# Reading a Charged Helical Surface: An Antibody Fv Against a Bacterial Regulator

The target is a helix-turn-helix transcriptional regulator from bacteria, a member of a broad class of DNA-binding proteins. The site is mostly helical, and its chemistry is mixed: acidic side chains sit close to lysines and arginines, with small nonpolar patches between them. A binder has to answer each charge with a suitable partner without setting like against like. Every structure and every ranking below was computed by a predictive model, and none has been checked at the bench.

Target sequence: MMKPSKIRERYAEQLVANFDSKFFKVLSEPVRVQILKFLILNGSSDIGSIAQALPQDRSVISRHLKFMHEAEILSCEKVSRNVYYDVNAGAIREKLESIAVSIAKCMAECGPCAR

Starting antibody, heavy then light chain: VH: EVKLVESGGGLVKPGGSLKLSCAASGFTFSERSFSWVRQTADKRLEWVASISNSGSTYYSGSVKGRFTISRDIARNILYLQMSSLRSEDTAMYYCARQGFGLRYLGYWGQGTLVTVSA VL: DVVVTQTPLSLPVSLGDQASISCRSSQSLLNSLGSNGLEWYLQKPGQSPKLLIYKASNRASGVPDRFSGSGSGTDFTLKISRVEAEDLGVYYCFQSLEDLLTFGGGTKLEIK

Binder residues carry the prefix H: or L: and are numbered straight along each chain, not by an antibody scheme. Residues without a prefix belong to the target.

## The heavy-chain loops over E72, E94 and K95

In the starting model, H:F100 in CDR-H3 packed on E72 and K95, while its backbone hydrogen-bonded to E94. In CDR-H1, H:E31 packed on S21 and K22 and hydrogen-bonded to the K22 backbone. The first variant was H:E31H + H:F100K. Predicted binding after H:E31H + H:F100K was weaker. The model no longer placed the complex reliably, so no new contacts can be read. Loss of the aromatic ring at 100 may have contributed, but the pair was not separated. The reference stayed as it was.

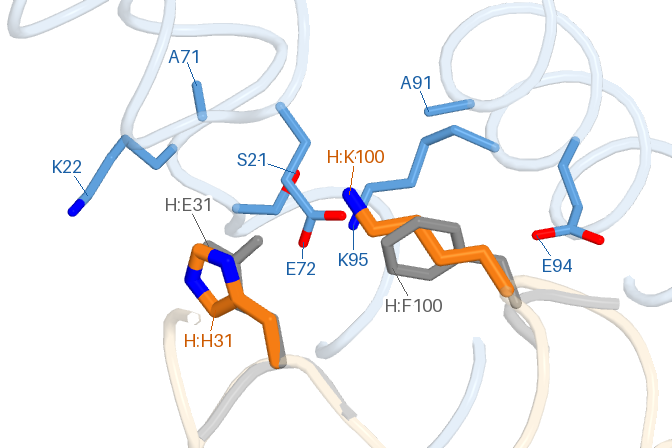
H:F100K and H:E31H laid onto the earlier design's pose, old side chains gray, new ones orange, and target residues including K22, E72, E94 and K95 blue. Each close-up shows one of several predicted models, with close polar atoms joined by dashes; a bond that most other predictions lack is treated as absent in the text.

The next variant enlarged two side chains, H:G101Y in CDR-H3 and L:N31Y in CDR-L1. Predicted affinity for the target after H:G101Y + L:N31Y: reduced. The originals had only grazed the target, H:G101 at S98 and L:N31 at V101. The variant had no dependable pose; crowding by two bulky rings is a plausible reason. The reference was kept.

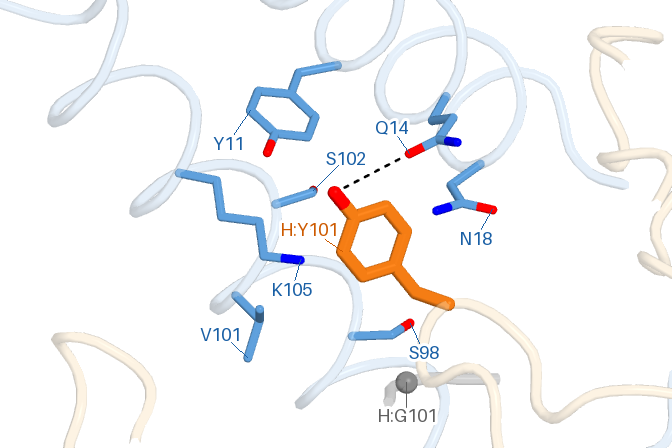
Close-up of H:G101Y, with target residues including N18, S98, V101 and K105.

H:F100T + L:L33I came next, the second edit in CDR-L1. Honestly, the H:F100T + L:L33I mutant looked like a step backward in the predictions. H:F100 had its contacts with E72, E94 and K95, and L:L33 packed on A100 and V101; the new placement was too uncertain to show what replaced them. Threonine has no aromatic ring to offer K95, which may matter more than the mild change from leucine to isoleucine. The reference did not change.

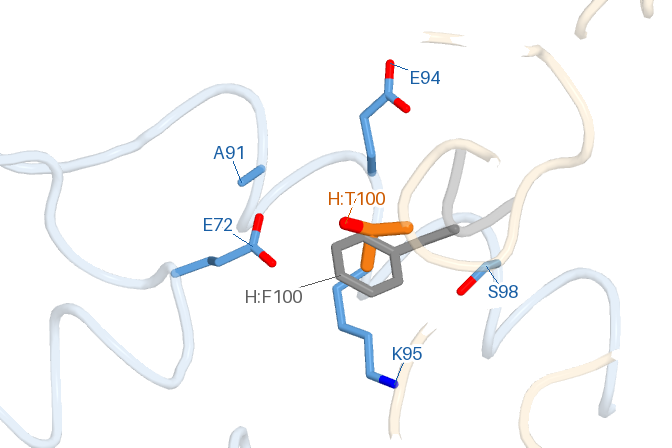
Close-up of H:F100T, with target residues including E72, E94, K95 and S98.

Three heavy-chain substitutions followed: H:S52N in CDR-H2, with H:R97D and H:Y104R in CDR-H3. Against the target, the H:S52N + H:R97D + H:Y104R variant was predicted to perform worse than the reference. Before, H:S52 hydrogen-bonded to Q14, H:R97 lay at the margin of E72, and H:Y104 hydrogen-bonded to and packed on E94. Afterward the pose was unreliable. H:R97D placed a negative charge near acidic E72, one likely cost among three untested separately. The reference stood.

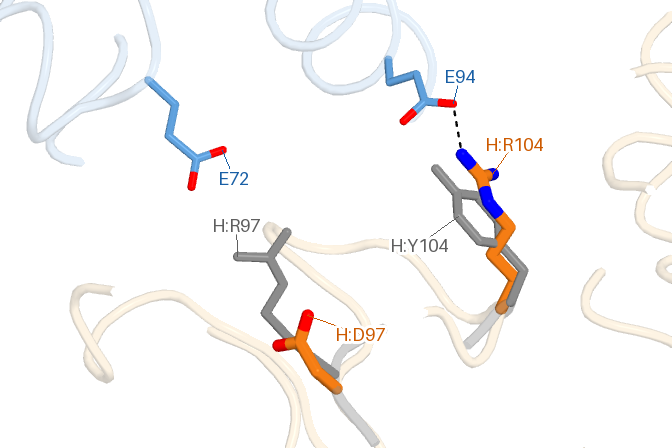
Close-up of H:Y104R and H:R97D, with target residues E72 and E94.

The next variant paired H:S54A in CDR-H2 with H:F100Y in CDR-H3. Predicted binding after H:S54A + H:F100Y was stronger. H:S54 had hydrogen-bonded to Q14 and packed on E13 and Q14; H:A54 kept only the packing on Q14. H:Y100 packed on E94 and K95 and hydrogen-bonded to E72. Tyrosine keeps the aromatic ring and adds a polar hydroxyl, which probably suits this acidic spot, though H:S54A was not isolated. This variant became the reference.

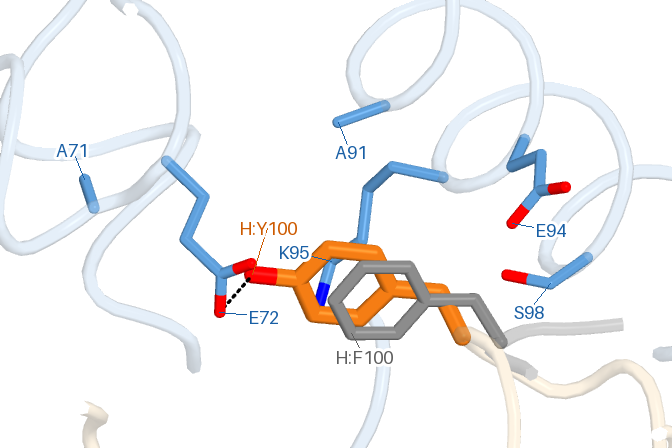
Close-up of H:F100Y, with target residues including E72, E94 and K95.

## The light-chain margin and the tip of CDR-H1

L:Y54Q changed a light-chain framework residue at the margin of the site. Predicted affinity for the target after L:Y54Q: improved. Tyrosine had skimmed R93 and E94; glutamine only skimmed E94. Elsewhere, the backbone of H:Y100 regained a hydrogen bond to E94, and H:L102 packed on S98. So slight a direct contact does not explain the gain. L:Q54 was carried forward in the new reference.

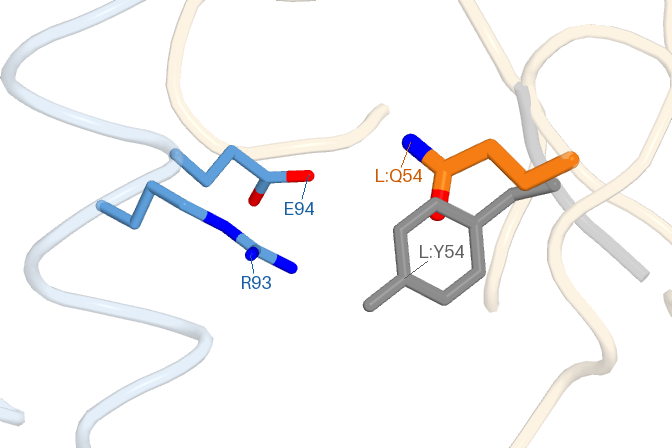
Close-up of L:Y54Q, with target residues R93 and E94.

H:E31G then removed the side chain at the tip of CDR-H1. Honestly, the H:E31G mutant looked like a wash in the predictions. The contacts of H:E31 with S21 and K22 disappeared, as did H:L102's packing on S98, and L:K55 came near R93, a like charge. The lost glutamate contacts were perhaps worth little overall. The reference retained H:E31.

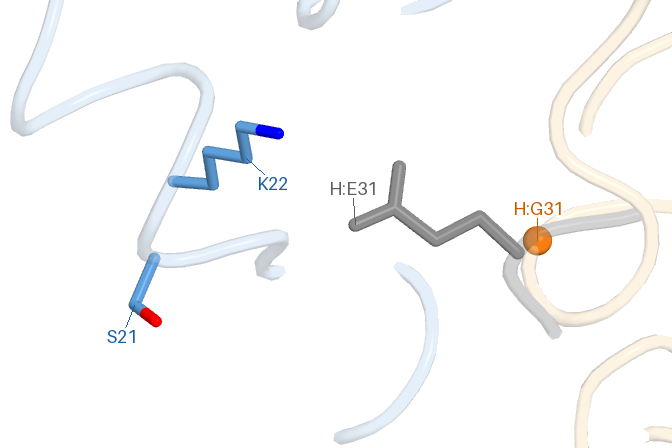
Close-up of H:E31G, with target residues S21 and K22.

## H:102 and the acidic row

H:T28I + H:L102K joined a CDR-H1 edit to one in CDR-H3. Against the target, the H:T28I + H:L102K variant was predicted to perform far worse than the reference. H:T28 had hydrogen-bonded to the backbone of E70, and H:L102 had packed on E94 and S98. No trustworthy pose emerged. Isoleucine's side chain cannot make the threonine's hydrogen bond, a possible part of the cost. The reference was untouched.

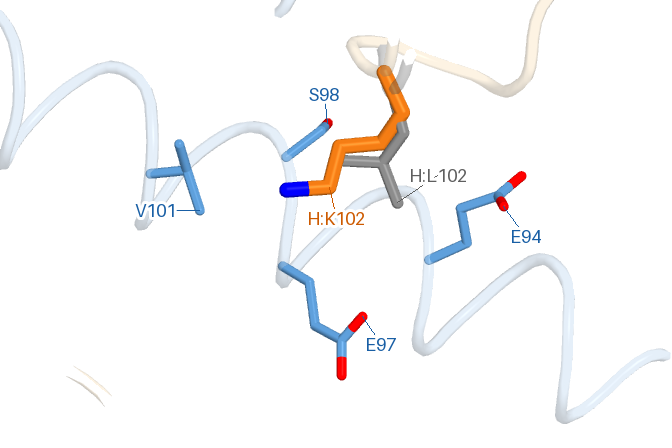
H:L102K laid onto the earlier design's pose, with target residues E94, E97, S98 and V101.

The next variant was H:E31G + H:L102K + L:L33M. Predicted binding after H:E31G + H:L102K + L:L33M was stronger. H:K102 formed salt bridges with E94 and E97, a natural match of opposite charges. H:F27 now packed on E72, and H:R97 formed a salt bridge with it. In exchange, L:M33 lost touch with the target, H:Y58 no longer packed on R10, and L:K55 lost its salt bridge with E97. The same lysine had failed in other company, so its benefit seems to depend on context. All three substitutions entered the reference.

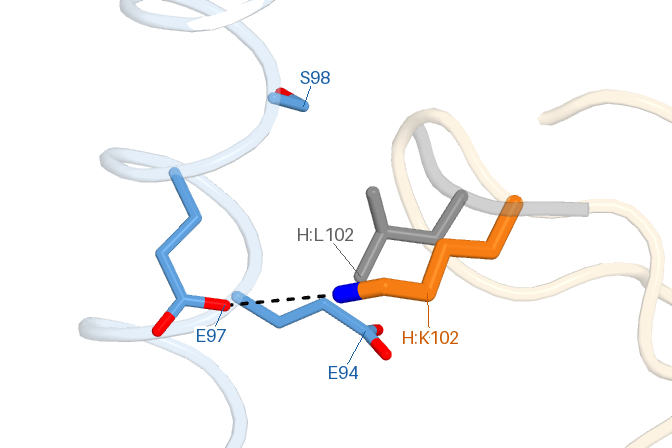
Close-up of H:L102K, with target residues E94, E97 and S98.

H:R32Y + H:Y100F + H:K102L altered CDR-H1 and two positions of CDR-H3. Predicted affinity for the target after H:R32Y + H:Y100F + H:K102L: greatly reduced. The pose shifted. H:Y32 made a hydrogen bond to E72 where arginine had made a salt bridge, H:F100 lost its hydrogen bond to E72, and H:L102 packed on E94 without any salt bridge. H:F27 and H:R97 also let go of E72. Weaker answers to the acidic residues probably hurt, but the shares cannot be divided. The reference was retained.

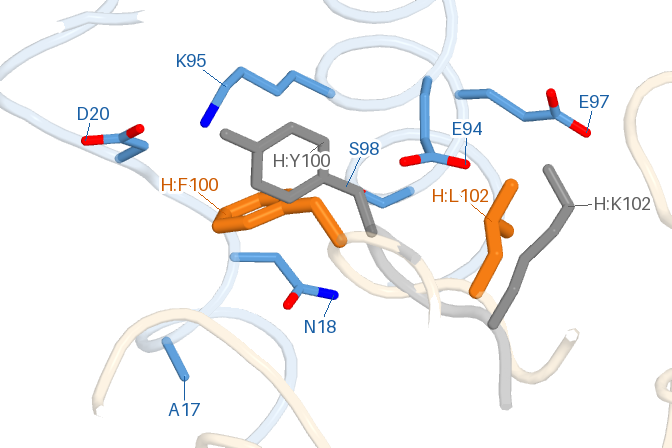
Close-up of H:Y100F and H:K102L, with target residues including N18, E94, K95 and E97.

## The polar grip on E72 and E94

H:F27E + H:Y100Q tested CDR-H1 and CDR-H3 together. Honestly, the H:F27E + H:Y100Q mutant looked like a large step backward in the predictions. H:F27 had packed on E72, and H:Y100 had contacted E72, E94 and K95; the modelled placement was now unreliable. Glutamate at 27 would bring negative charge toward acidic E72, while glutamine at 100 lacks an aromatic ring. Either could have contributed. The reference remained.

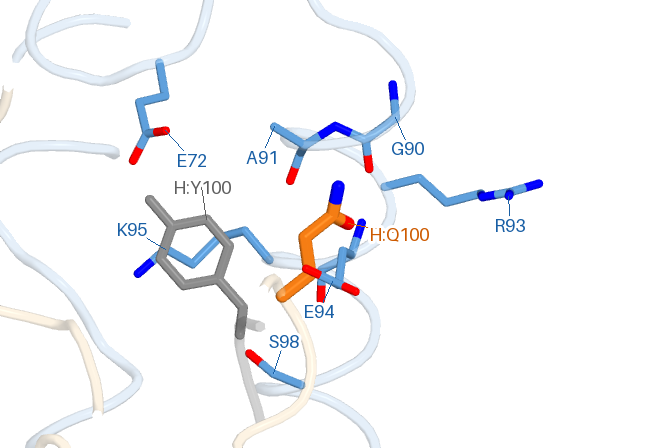
H:Y100Q laid onto the earlier design's pose, with target residues including E72, E94 and K95.

H:R32Y + H:Y100F left H:K102 in place. Against the target, the H:R32Y + H:Y100F variant was predicted to perform far worse than the reference. Both original side chains had met E72, one by salt bridge and one by hydrogen bond. The new pose could not be trusted, but removing a positive charge and a hydroxyl from an acidic spot is a plausible cost. Reverting H:K102 was evidently not needed for a large loss. The reference held.

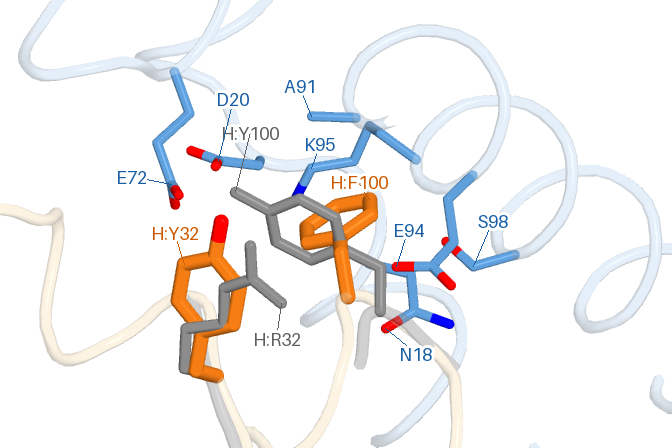
H:Y100F and H:R32Y laid onto the earlier design's pose, with target residues including E72, E94 and K95.

H:Y58G + H:Y100F + H:Y104F kept H:R32 and changed three tyrosines. Predicted binding after H:Y58G + H:Y100F + H:Y104F was far weaker. H:Y58 had only brushed R10, whereas H:Y100 and H:Y104 had hydrogen-bonded to E72 and E94 respectively. No confident placement remained. Phenylalanine keeps the ring but loses the hydroxyl, which may explain part of the drop. The reference was unchanged.

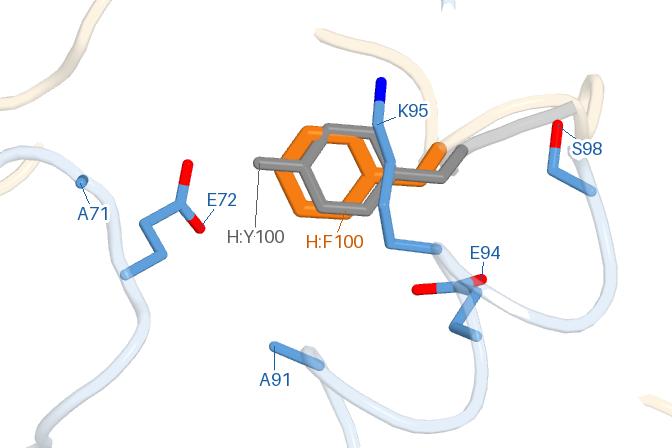
Close-up of H:Y100F, with target residues including E72, E94 and K95.

## The nonpolar pocket and the outer edges

H:T28I returned, now with H:R103N in CDR-H3. Predicted affinity for the target after H:T28I + H:R103N: improved. In this reference H:T28 packed only on K22; H:I28 packed on K22, F23 and A71. A larger nonpolar side chain plausibly suits F23 and A71. Position H:103 had no steady contact before or after, so its share is unclear. Both edits joined the reference.

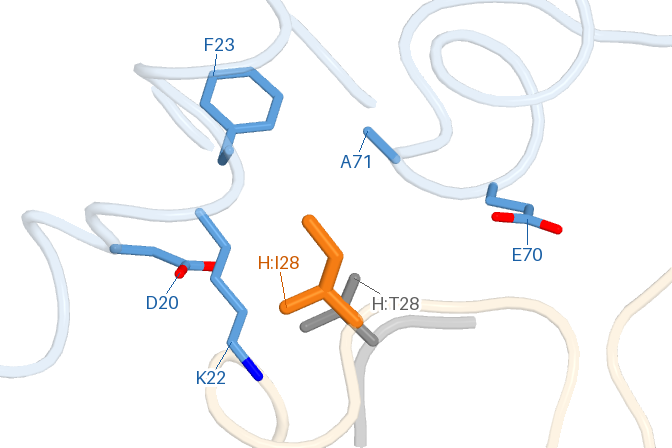
Close-up of H:T28I, with target residues including K22, F23 and A71.

H:S56T + L:K55N altered CDR-H2 and CDR-L2. Honestly, the H:S56T + L:K55N mutant looked like an improvement in the predictions. H:T56 just reached R10, while L:N55 made no steady contact where L:K55 had sat near R93. H:K102 also packed on E94. Relief of like charges at R93 is a reasonable inference, though the edits were not separated. This became the reference.

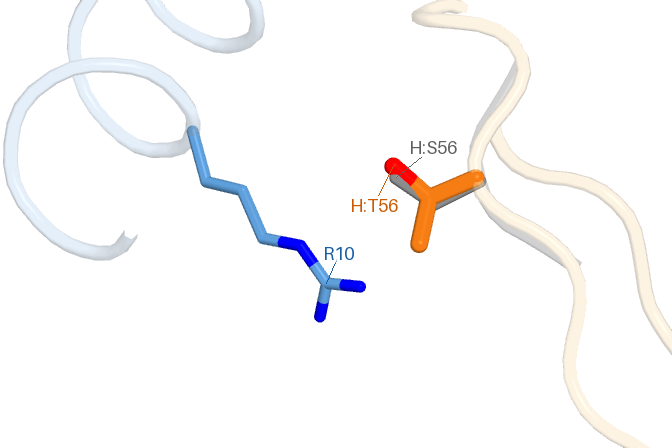
Close-up of H:S56T, with target residue R10.

H:G31H + H:Y104H placed histidine in CDR-H1 and CDR-H3. Against the target, the H:G31H + H:Y104H variant was predicted to perform far worse than the reference. The pose was different: H:H31 packed on S75, and H:H104 lost the hydrogen bond and packing that tyrosine had made with E94. That lost grip may be part of the cost. The reference stayed in place.

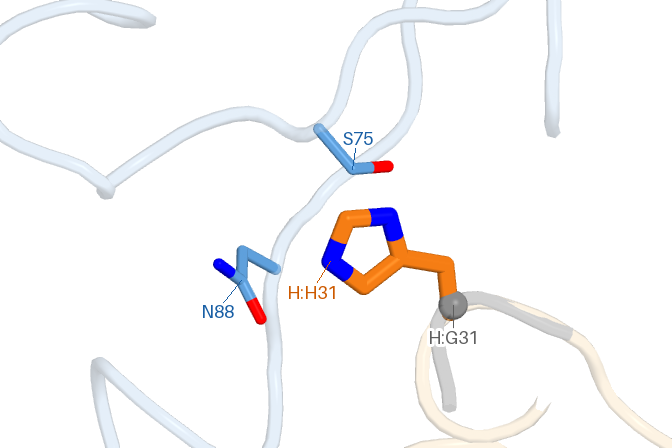
Close-up of H:G31H, with the old binder laid onto the new pose and target residues S75 and N88.

The H:S56T + L:K55N variant therefore finished as the overall best, predicted to be far better than the starting design, with a confidently modelled interface.

Final antibody, heavy then light chain: VH: EVKLVESGGGLVKPGGSLKLSCAASGFIFSGRSFSWVRQTADKRLEWVASISNAGTTYYSGSVKGRFTISRDIARNILYLQMSSLRSEDTAMYYCARQGYGKNYLGYWGQGTLVTVSA VL: DVVVTQTPLSLPVSLGDQASISCRSSQSLLNSMGSNGLEWYLQKPGQSPKLLIQNASNRASGVPDRFSGSGSGTDFTLKISRVEAEDLGVYYCFQSLEDLLTFGGGTKLEIK

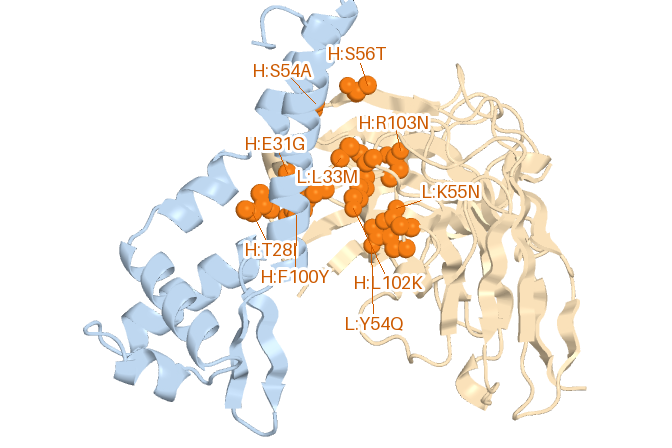
The whole final complex, target pale blue and binder pale orange, with side chains that differ from the start shown as orange spheres.

## What this target wants from a binder

The predictions favor a heavy-chain interface centered on E72 and E94. Position H:100 favors tyrosine, which offers both a ring and a hydroxyl: lysine, threonine, glutamine and phenylalanine all appeared in losing variants, though always with other edits. H:104 also favors tyrosine, with the same caution about arginine, phenylalanine and histidine.

Around E72, the predictions favor positive charge at H:32 and H:97 and an aromatic at H:27, and they advise against acidic side chains at H:27 and H:97. Lysine at H:102 can pair with E94, but its value depended on the surrounding design. Isoleucine at H:28 suits K22, F23 and A71 in the final setting, yet it too failed in an earlier one.

In CDR-H2, H:N53 hydrogen-bonds to Q14 and N18 in the final model and was never varied, while the small H:A54 packs on Q14. At H:31, glycine is tolerated, and both variants with histidine lost. The light chain makes no major contact in the final model; there, the predictions favor keeping positive charge away from R93.